User: The target is an aspartyl/asparaginyl/proline hydroxylase domain-containing protein from Phytophthora fragariae, possibly just one domain of it: MALLNRKAYKKLKDEATLLIKKFHMRWQPNQWAALKSLPGGEEQDPHRDIPAVEIGKARKKFSEIQAGLIVGLTENPKLVLYPKCFAVADPRRRTEVLLGAGDCVIFRGDVIHSGAAFTELNYRIHCVLTIKGIKWGADATEFAPPPAYKCEFCPFMAPTKLQVSNHKRGCLRNPARAANRARDRDLNEKGKF

The starting binder has 63 residues: MEIIKKFDDFFIISFKTPLPESEFDQLLQLLEDESLPYRDHGRNQFRFKLNDDGFEFVVPFPF

Modelled complex:
């Protein structure tokens, strides 16, 4: 049973690789993995799977871009993307891309994305599409912060100027940092994460 | 399809997996069986590298 099931995984990889090469022959699928998402989990923090330095090498040396691949295995797979966000994750650009079981999506490797939250158990296959001629390093995820607009009175930061403006209207000048630490301590005492 | 020369454009390529339904179901069953122990409340997503000996649990990232 297990050997037959592993043949299906190998066949998926082999057949998908043939199709990927038809899209772009310099793409090399790498770091194949399965993802299991439990219901009730939180959306991942926005990130890139490929470090900015490696993105830059591909662009400078070959005028190429790496990519990510997601293969949906269960019903209602989805991927969260931040279109036109390459370094900072603007929450206003957050977009859900819906898949069906057996659907494959290739997305641009420098676009910020997140693993979605699911209400049902969800399985996906993932890999990175690296560029032939550029040595792939170890797995390295780089988190993308939200755009930082700072309150002029306290350390409060928000993704938009409007959010900072709204905060400043009610800002107590002191409490934002203390309130954040109190919430963190309370969560740690409850043993929840 | 010429996607590489449009770095400033957002792009997504969608296609159907070439794997027949019966083999697709076998793959899903494998993942369910091999990942059964990984259901900890403090961790909501698990990543497994497939190698010749089976699934290797890889600590989730970016979280």
């Amino acid at each position: 049973m297990a050997l037959l099931n592993r043949k299906a995984y190998k066949k998926l990889k082999d057949e998908a690789t043939l199709l990927i090469k038809k899209f772009h022959m310099r793409w090399q699928p790498n770091q194949w993995a399965a993802l299991k998402s439990l219901p009730g989990g939180e959306e991942q923090d926005p990130h890139r799977d490929i470090p900015a330095v490696e993105i830059g090498k591909a662009r400078k040396k070959f005028s190429e871009i790496q990519a990510g691949l997601i293969v949906g295995l269960t019903e209602n797979p989805k991927l969260v993307l931040y279109p036109k966000c390459f370094a900072v994750a603007d929450p206003r650009r957050r977009t859900e891309v819906l898949l069906g079981a057996g659907d494959c999506v290739i997305f641009r490797g420098d676009v910020i994305h997140s693993g979605a939250a699911f209400t049902e158990l969800n399985y996906r296959i993932h890999c990175v599409l690296t560029i032939k001629g550029i040595k792939w390093g170890a797995d390295a995820t780089e988190f993308a912060p939200p755009p930082a607009y700072k309150c002029e009175f306290c350390p409060f930061m928000a993704p938009t100027k409007l959010q900072v403006s709204n905060h400043k209207r009610g800002c107590l000048r002191n409490p934002a940092r203390a309130a954040n630490r109190a919430r963190d301590r309370d969560l740690n005492e409850k043993g929840k994460f | 399809m010429e996607i590489i020369k449009k770095f400033d454009d957002f792009f997504i390529i969608s296609f159907k997996t070439p794997l027949p339904e019966s083999e697709f179901d076998q793959l899903l069953q494998l993942l369910e069986d091999e990942s059964l122990p990984y259901r900890d409340h403090g961790r909501n997503q698990f990543r497994f590298k497939l190698n010749d000996d089976g699934f290797e649990f890889v600590v989730p990232f970016p979280f």

How does it sit?

Expert: Every structure and effect here is computed, with no lab measurement behind it. Binder F46 and F48 pair backbones with the target strand at K36 and A34, while binder I13 and F15 pair with target I106 and C104. The binder's helix lies against target Y9, L73 and Y123.

User: Does binding get worse or better with S14D+G42N+N44I? Binder S14 grazes target C104 and V105, G42 has no steady contact, and N44 pairs backbones with target L38.

Expert: Most likely neither, so the parent sequence stays. The pose shifts, D14 sits near the like-charged target D103, and N42 remains free. I44 keeps the backbone bond, which needs no particular side chain.

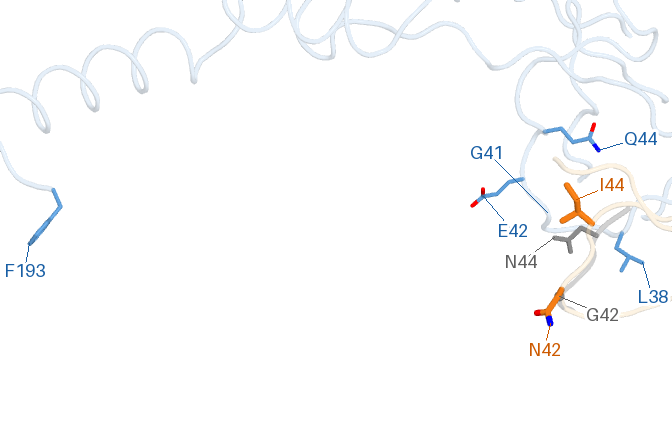
N44I and G42N near target L38, G41 and Q44, with old side chains gray, new ones orange and target residues blue. In every panel, a dashed line is a polar contact in that particular model; the description keeps to bonds found in a majority of the models.

User: Say whether F15M+S35A+F55V+P62G raises binding. F15 rests on target L19, F23 and I106, S35 hydrogen-bonds to target K36 and Y123, F55 has no steady partner, and P62 touches target T141 and F143.

Expert: It doesn't; predicted binding is flat. In a shifted pose, M15 reaches target L12, A16 and V71, but A35 and G62 lose most contact. Gains and losses may cancel, and nothing is kept.

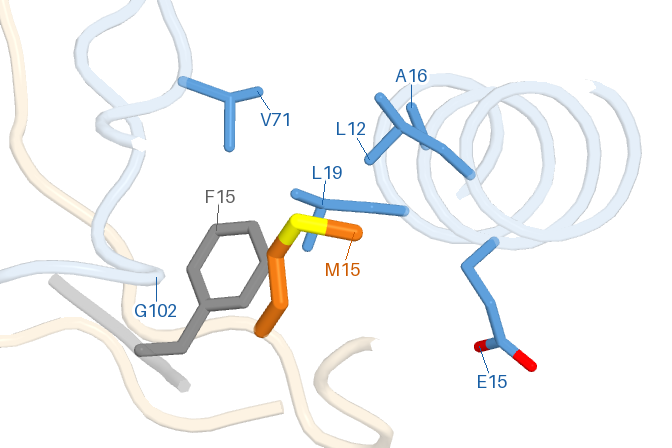
F15M by target L12, A16 and V71, with the old binder overlaid on the new pose.

User: Suppose K49F+F63H is introduced, where K49 brushes target W32 and F63 brushes target F143. What happens to binding?

Expert: It would probably weaken, so both are dropped. F49 settles on target Q31 and A33, while H63 has no steady partner. These small changes don't clearly explain the decline.

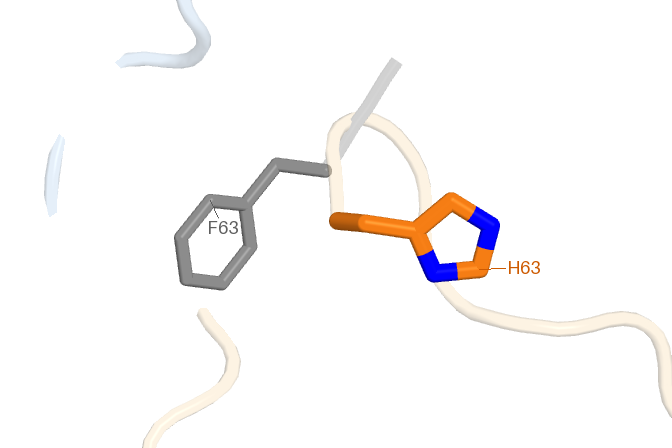
F63H, with no target residue close enough to draw.

User: Choose one label for L28A+K49F: beneficial, detrimental or neutral. L28 lies against target T74 and Y123, and K49 again brushes target W32.

Expert: Neutral, by prediction, and not kept. The pose shifts, A28 makes only glancing contact, and F49 again meets target Q31 and A33. That casts suspicion on F63H in the previous mutant, without isolating it.

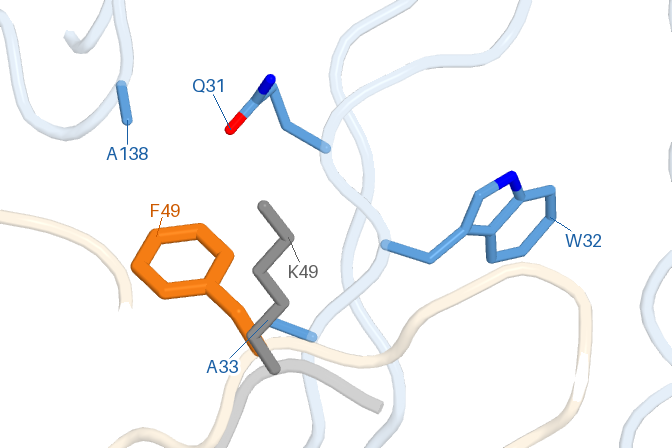
K49F beside target Q31, W32 and A33.

User: Does F15M+L28A give the target a stronger partner than the parent sequence? F15 still rests on target L19, F23 and I106, and L28 on target T74 and Y123.

Expert: Yes, a stronger predicted partner, and the new parent sequence. M15 fits among target L12, A16 and V71, its backbone bond moving from target C104 to G102. A28 touches target L73, and binder D8 and D9 gain bonds to target K84 and R108. A flexible methionine and a small alanine may together let the binder reseat; each also appears in a neutral mutant.

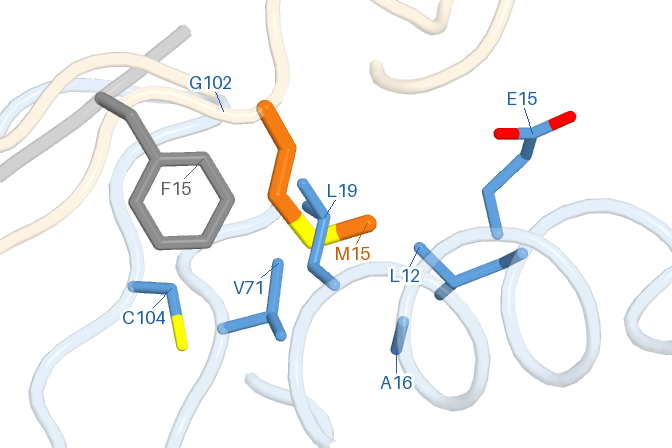
F15M near target A16, V71 and G102, with the old binder overlaid on the new pose.

User: Does L31F+N44V improve or worsen binding? L31 sits on target A34 and Y123, and N44 pairs with target L38.

Expert: The prediction is that it worsens it, so neither stays. F31 spreads onto target L35 and K36, while V44 keeps the backbone bond. The ring may be too bulky, though its effect isn't isolated.

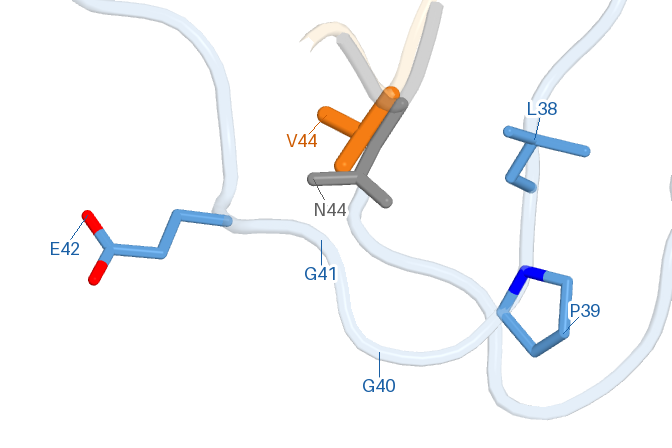
N44V beside target L38, G40 and G41.

User: Is binding worse or better with L31I alone, at that same spot on target A34 and Y123?

Expert: Better, most likely, and it joins the parent sequence. I31 keeps both partners, while binder A28 reaches target Y123 and binder E32 forms a salt bridge with target K36. Isoleucine's earlier branching may seat the helix more snugly.

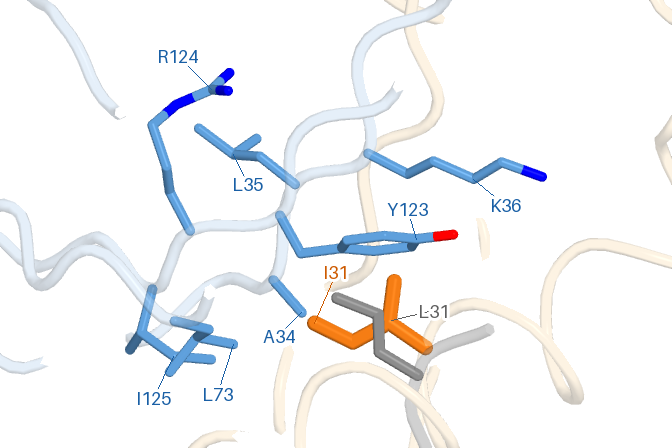
L31I among target A34, K36 and Y123.

User: Say whether F10Y+D33E+N44I+F61R raises binding. F10 lies on target L81, V97, V105 and F107, D33 has no steady contact, N44 pairs with target L38, and F61 touches target T141.

Expert: It does in the prediction, and all four carry forward. Y10 keeps the hydrophobic patch, E33 grazes target M1, I44 adds packing on target L38, and R61 makes a salt bridge with target D139. That charge pair is a plausible contributor, but no mutation can claim the gain alone.

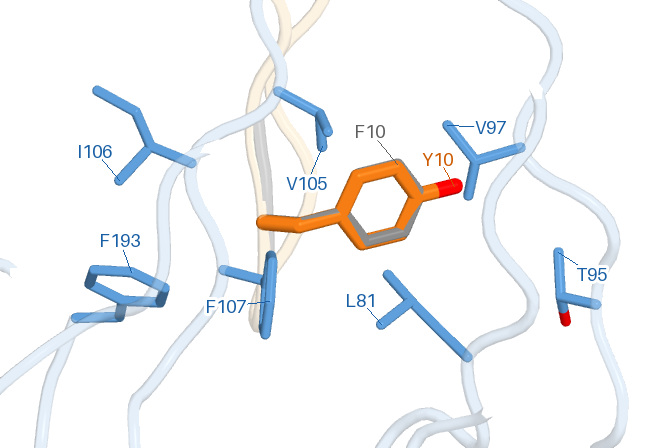
Binder F10Y against target L81, V97, V105 and F107.

User: What would L27V+R61Y do to binding? L27 contacts target Y9, L73 and I125, and R61 holds that salt bridge.

Expert: It would probably weaken, leaving the parent sequence in place. V27 keeps its partners and adds target A8, while Y61 trades target D139 for a hydrogen bond to target Q44. Losing the charge pair may be the cost, though valine could contribute.

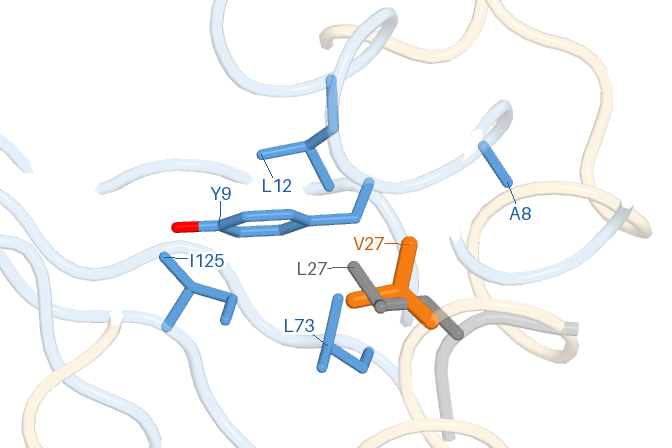
L27V near target Y9, L73 and I125.

User: Beneficial, detrimental or neutral for M15S+L27V+L30F? M15 nestles among target L12, A16 and V71, L27 meets target Y9, L73 and I125, and L30 touches target N5.

Expert: Strongly detrimental, as modelled, and discarded. V27 and F30 add contacts, but S15 leaves its hydrophobic site and pairs with target C104. Bonds from binder D8 and D9 to target K84 and R108 vanish too. Serine is probably too small and polar to preserve the arrangement.

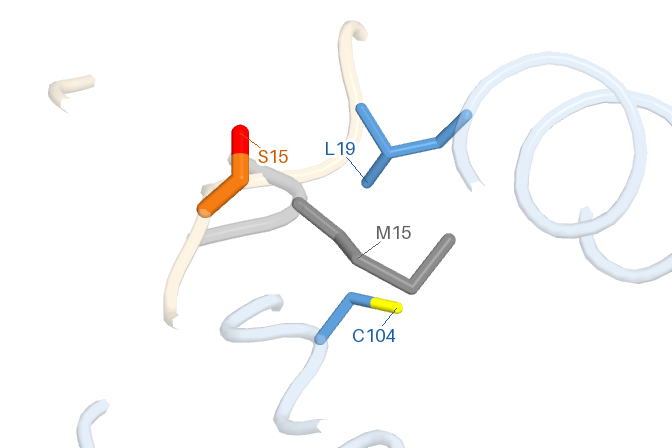
M15S by target L19 and C104, with the old binder overlaid on the new pose.

User: Does Q45N+L50I make a stronger partner than the parent sequence? Q45 hydrogen-bonds to target S37, and L50 contacts target Y9, W32, A33, A34 and I125.

Expert: No, a predicted equivalent, which isn't adopted. N45 keeps the hydrogen bond and I50 loses only target I125, so similar chemistry seems to suffice.

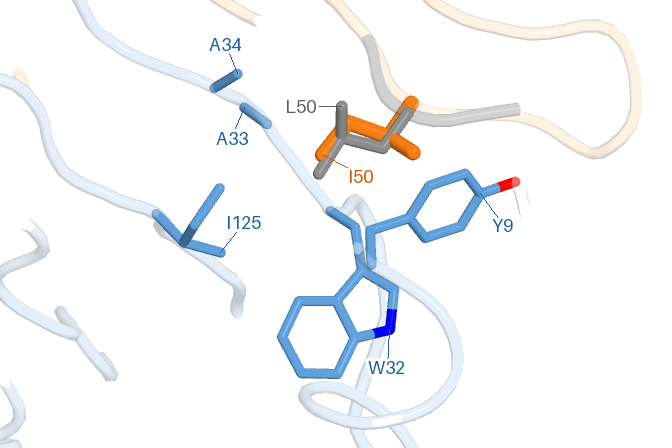
L50I among target Y9, W32, A34 and I125.

User: Does P18D+F46A+K49Y improve or worsen binding? P18 touches target E15, F46 lies on target K36 and L38, and K49 brushes target W32.

Expert: It is predicted to worsen it sharply, so none stays. Y49 gains hydrogen bonds to target Q31 and D139, but D18 puts negative charge beside target E15, and A46 retains only its backbone bond. Repulsion and lost packing could both matter.

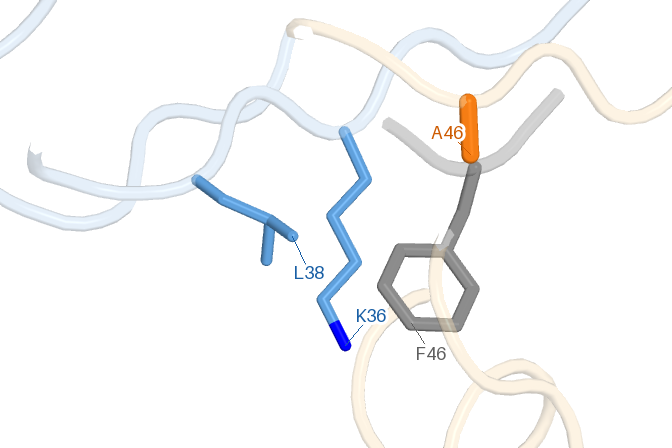
F46A beside target K36 and L38.

User: Is binding worse or better with I3V+L19Y+F55L? I3 touches target F23, L19 meets target K11, L12 and E15, and F55 meets target N5, Y9 and A34.

Expert: Worse, most likely, and the parent sequence stands. Y19 keeps the same partners, but V3 only skims target F23 and L55 retains just target Y9. Thinner hydrophobic coverage may be responsible.

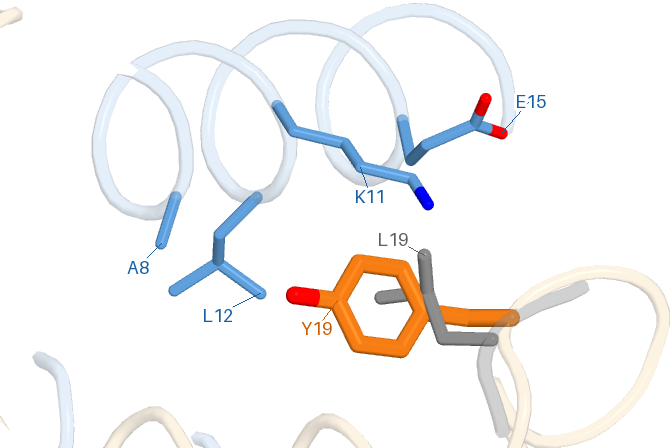
Binder L19Y near target K11, L12 and E15.

User: Say whether I31E raises binding, given that I31 sits on target A34 and Y123.

Expert: It doesn't; it greatly lowers predicted binding and is dropped. E31 forms a salt bridge with target K36, but leaves both old partners, and the pose shifts. A charge pair apparently cannot replace hydrophobic packing here.

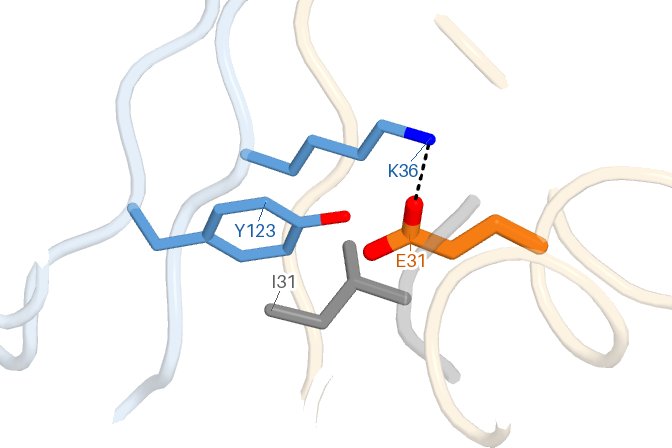
I31E near target K36 and Y123, with the old binder overlaid on the new pose.

User: Suppose K16E+F46Y goes in, with K16 touching target G102 and F46 on target K36 and L38. What happens?

Expert: Probably little change in binding, and the parent sequence remains. E16 loses contact, while Y46 preserves the packing and backbone bond. Either aromatic ring seems to serve.

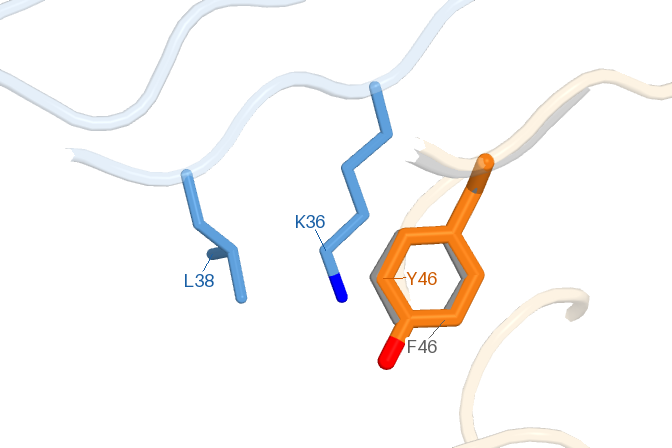
F46Y against target K36 and L38.

User: Which label fits Q26L? Q26 has no steady target contact.

Expert: Neutral is the prediction, so it isn't kept. L26 merely grazes target A8, probably burying too little surface to matter.

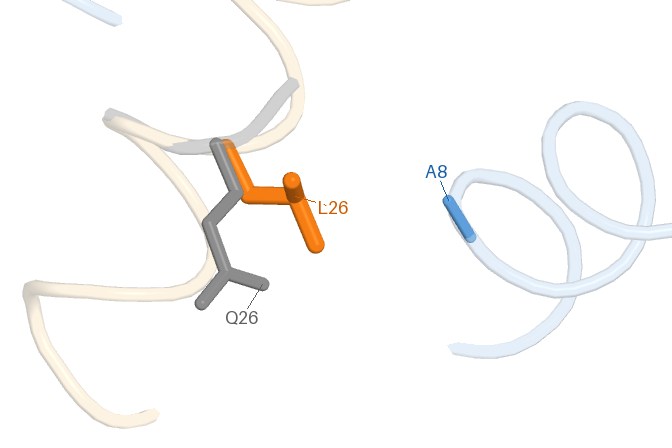
Q26L near target A8.

User: Does E23Y+D25P+H41E give a stronger partner than the parent sequence? E23 has a salt bridge with target K11, D25 brushes target L73, and H41 has no steady contact.

Expert: Yes, a stronger one as computed, and all three are kept. Y23 lies on target L12 and hydrogen-bonds to the backbone at target A8 and L12, while P25 and E41 add no contacts. Tyrosine's mix of packing and bonding may outweigh the lost salt bridge, though it isn't isolated.

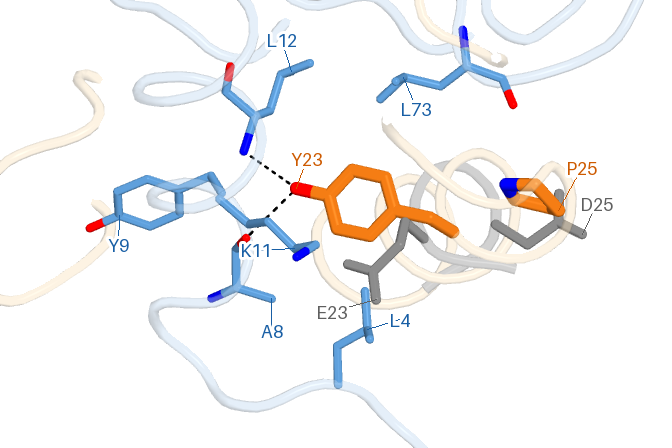
E23Y and D25P near target A8, K11, L12 and L73.

User: Does I31W+L50Q+P62A improve or worsen binding? I31 sits on target A34 and Y123, L50 on target Y9, W32 and I125, and P62 on target H47, T141 and F143.

Expert: It worsens predicted binding greatly and is set aside. W31 spreads onto target L3, L35 and K36. Q50 loses its hydrophobic site and backbone bonds, touching only target L4, and A62 meets only target Q44. Crowding and lost anchors may both contribute.

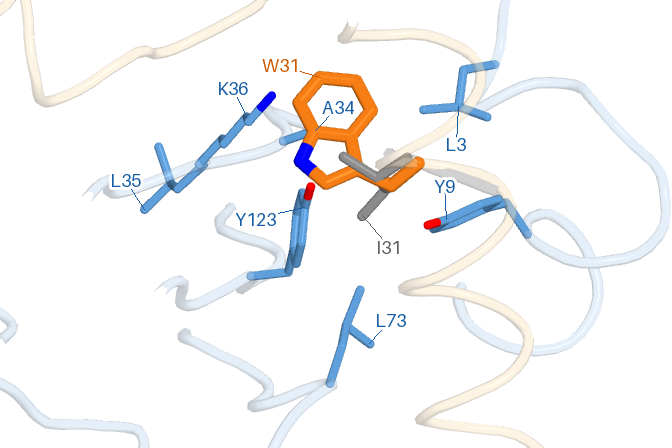
I31W among target A34, L35, K36 and Y123.

User: Which design comes out best overall?

Expert: The one carrying F10Y+F15M+E23Y+D25P+L28A+L31I+D33E+H41E+N44I+F61R, predicted to bind far better than the start, with a confidently modelled interface: MEIIKKFDDYFIISMKTPLPESYFPQLAQLIEEESLPYRDEGRIQFRFKLNDDGFEFVVPRPF

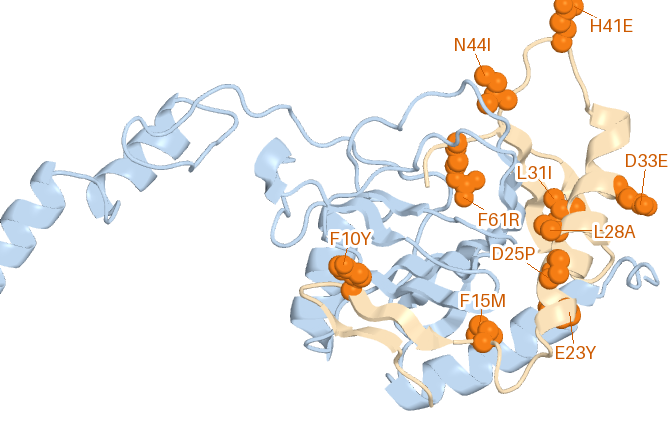
The final complex, with the target pale blue, the binder pale orange and changed side chains as orange spheres.

User: What does this target want from a binder?

Expert: The predictions favor backbone pairing along two target stretches: binder 44, 46, 48 and 50 with target L38 to W32, and binder 9, 11, 13 and 15 with target R108 to G102.

Between them, the best-supported preference is isoleucine at binder 31, against target A34 and Y123. Evidence from combined mutations favors methionine at 15 with alanine at 28, aromatics at 10, 46 and 55, tyrosine at 23, and leucine or isoleucine at 50. Binder D8, D9, E32 and R61 complement target K84, R108, K36 and D139.

The predictions disfavor glutamate at binder 31 and, less certainly, large rings there, polar residues at 15 or 50, alanine at 46, and an acid at 18 facing target E15. Extra contacts seem not to make up for a lost hydrophobic anchor.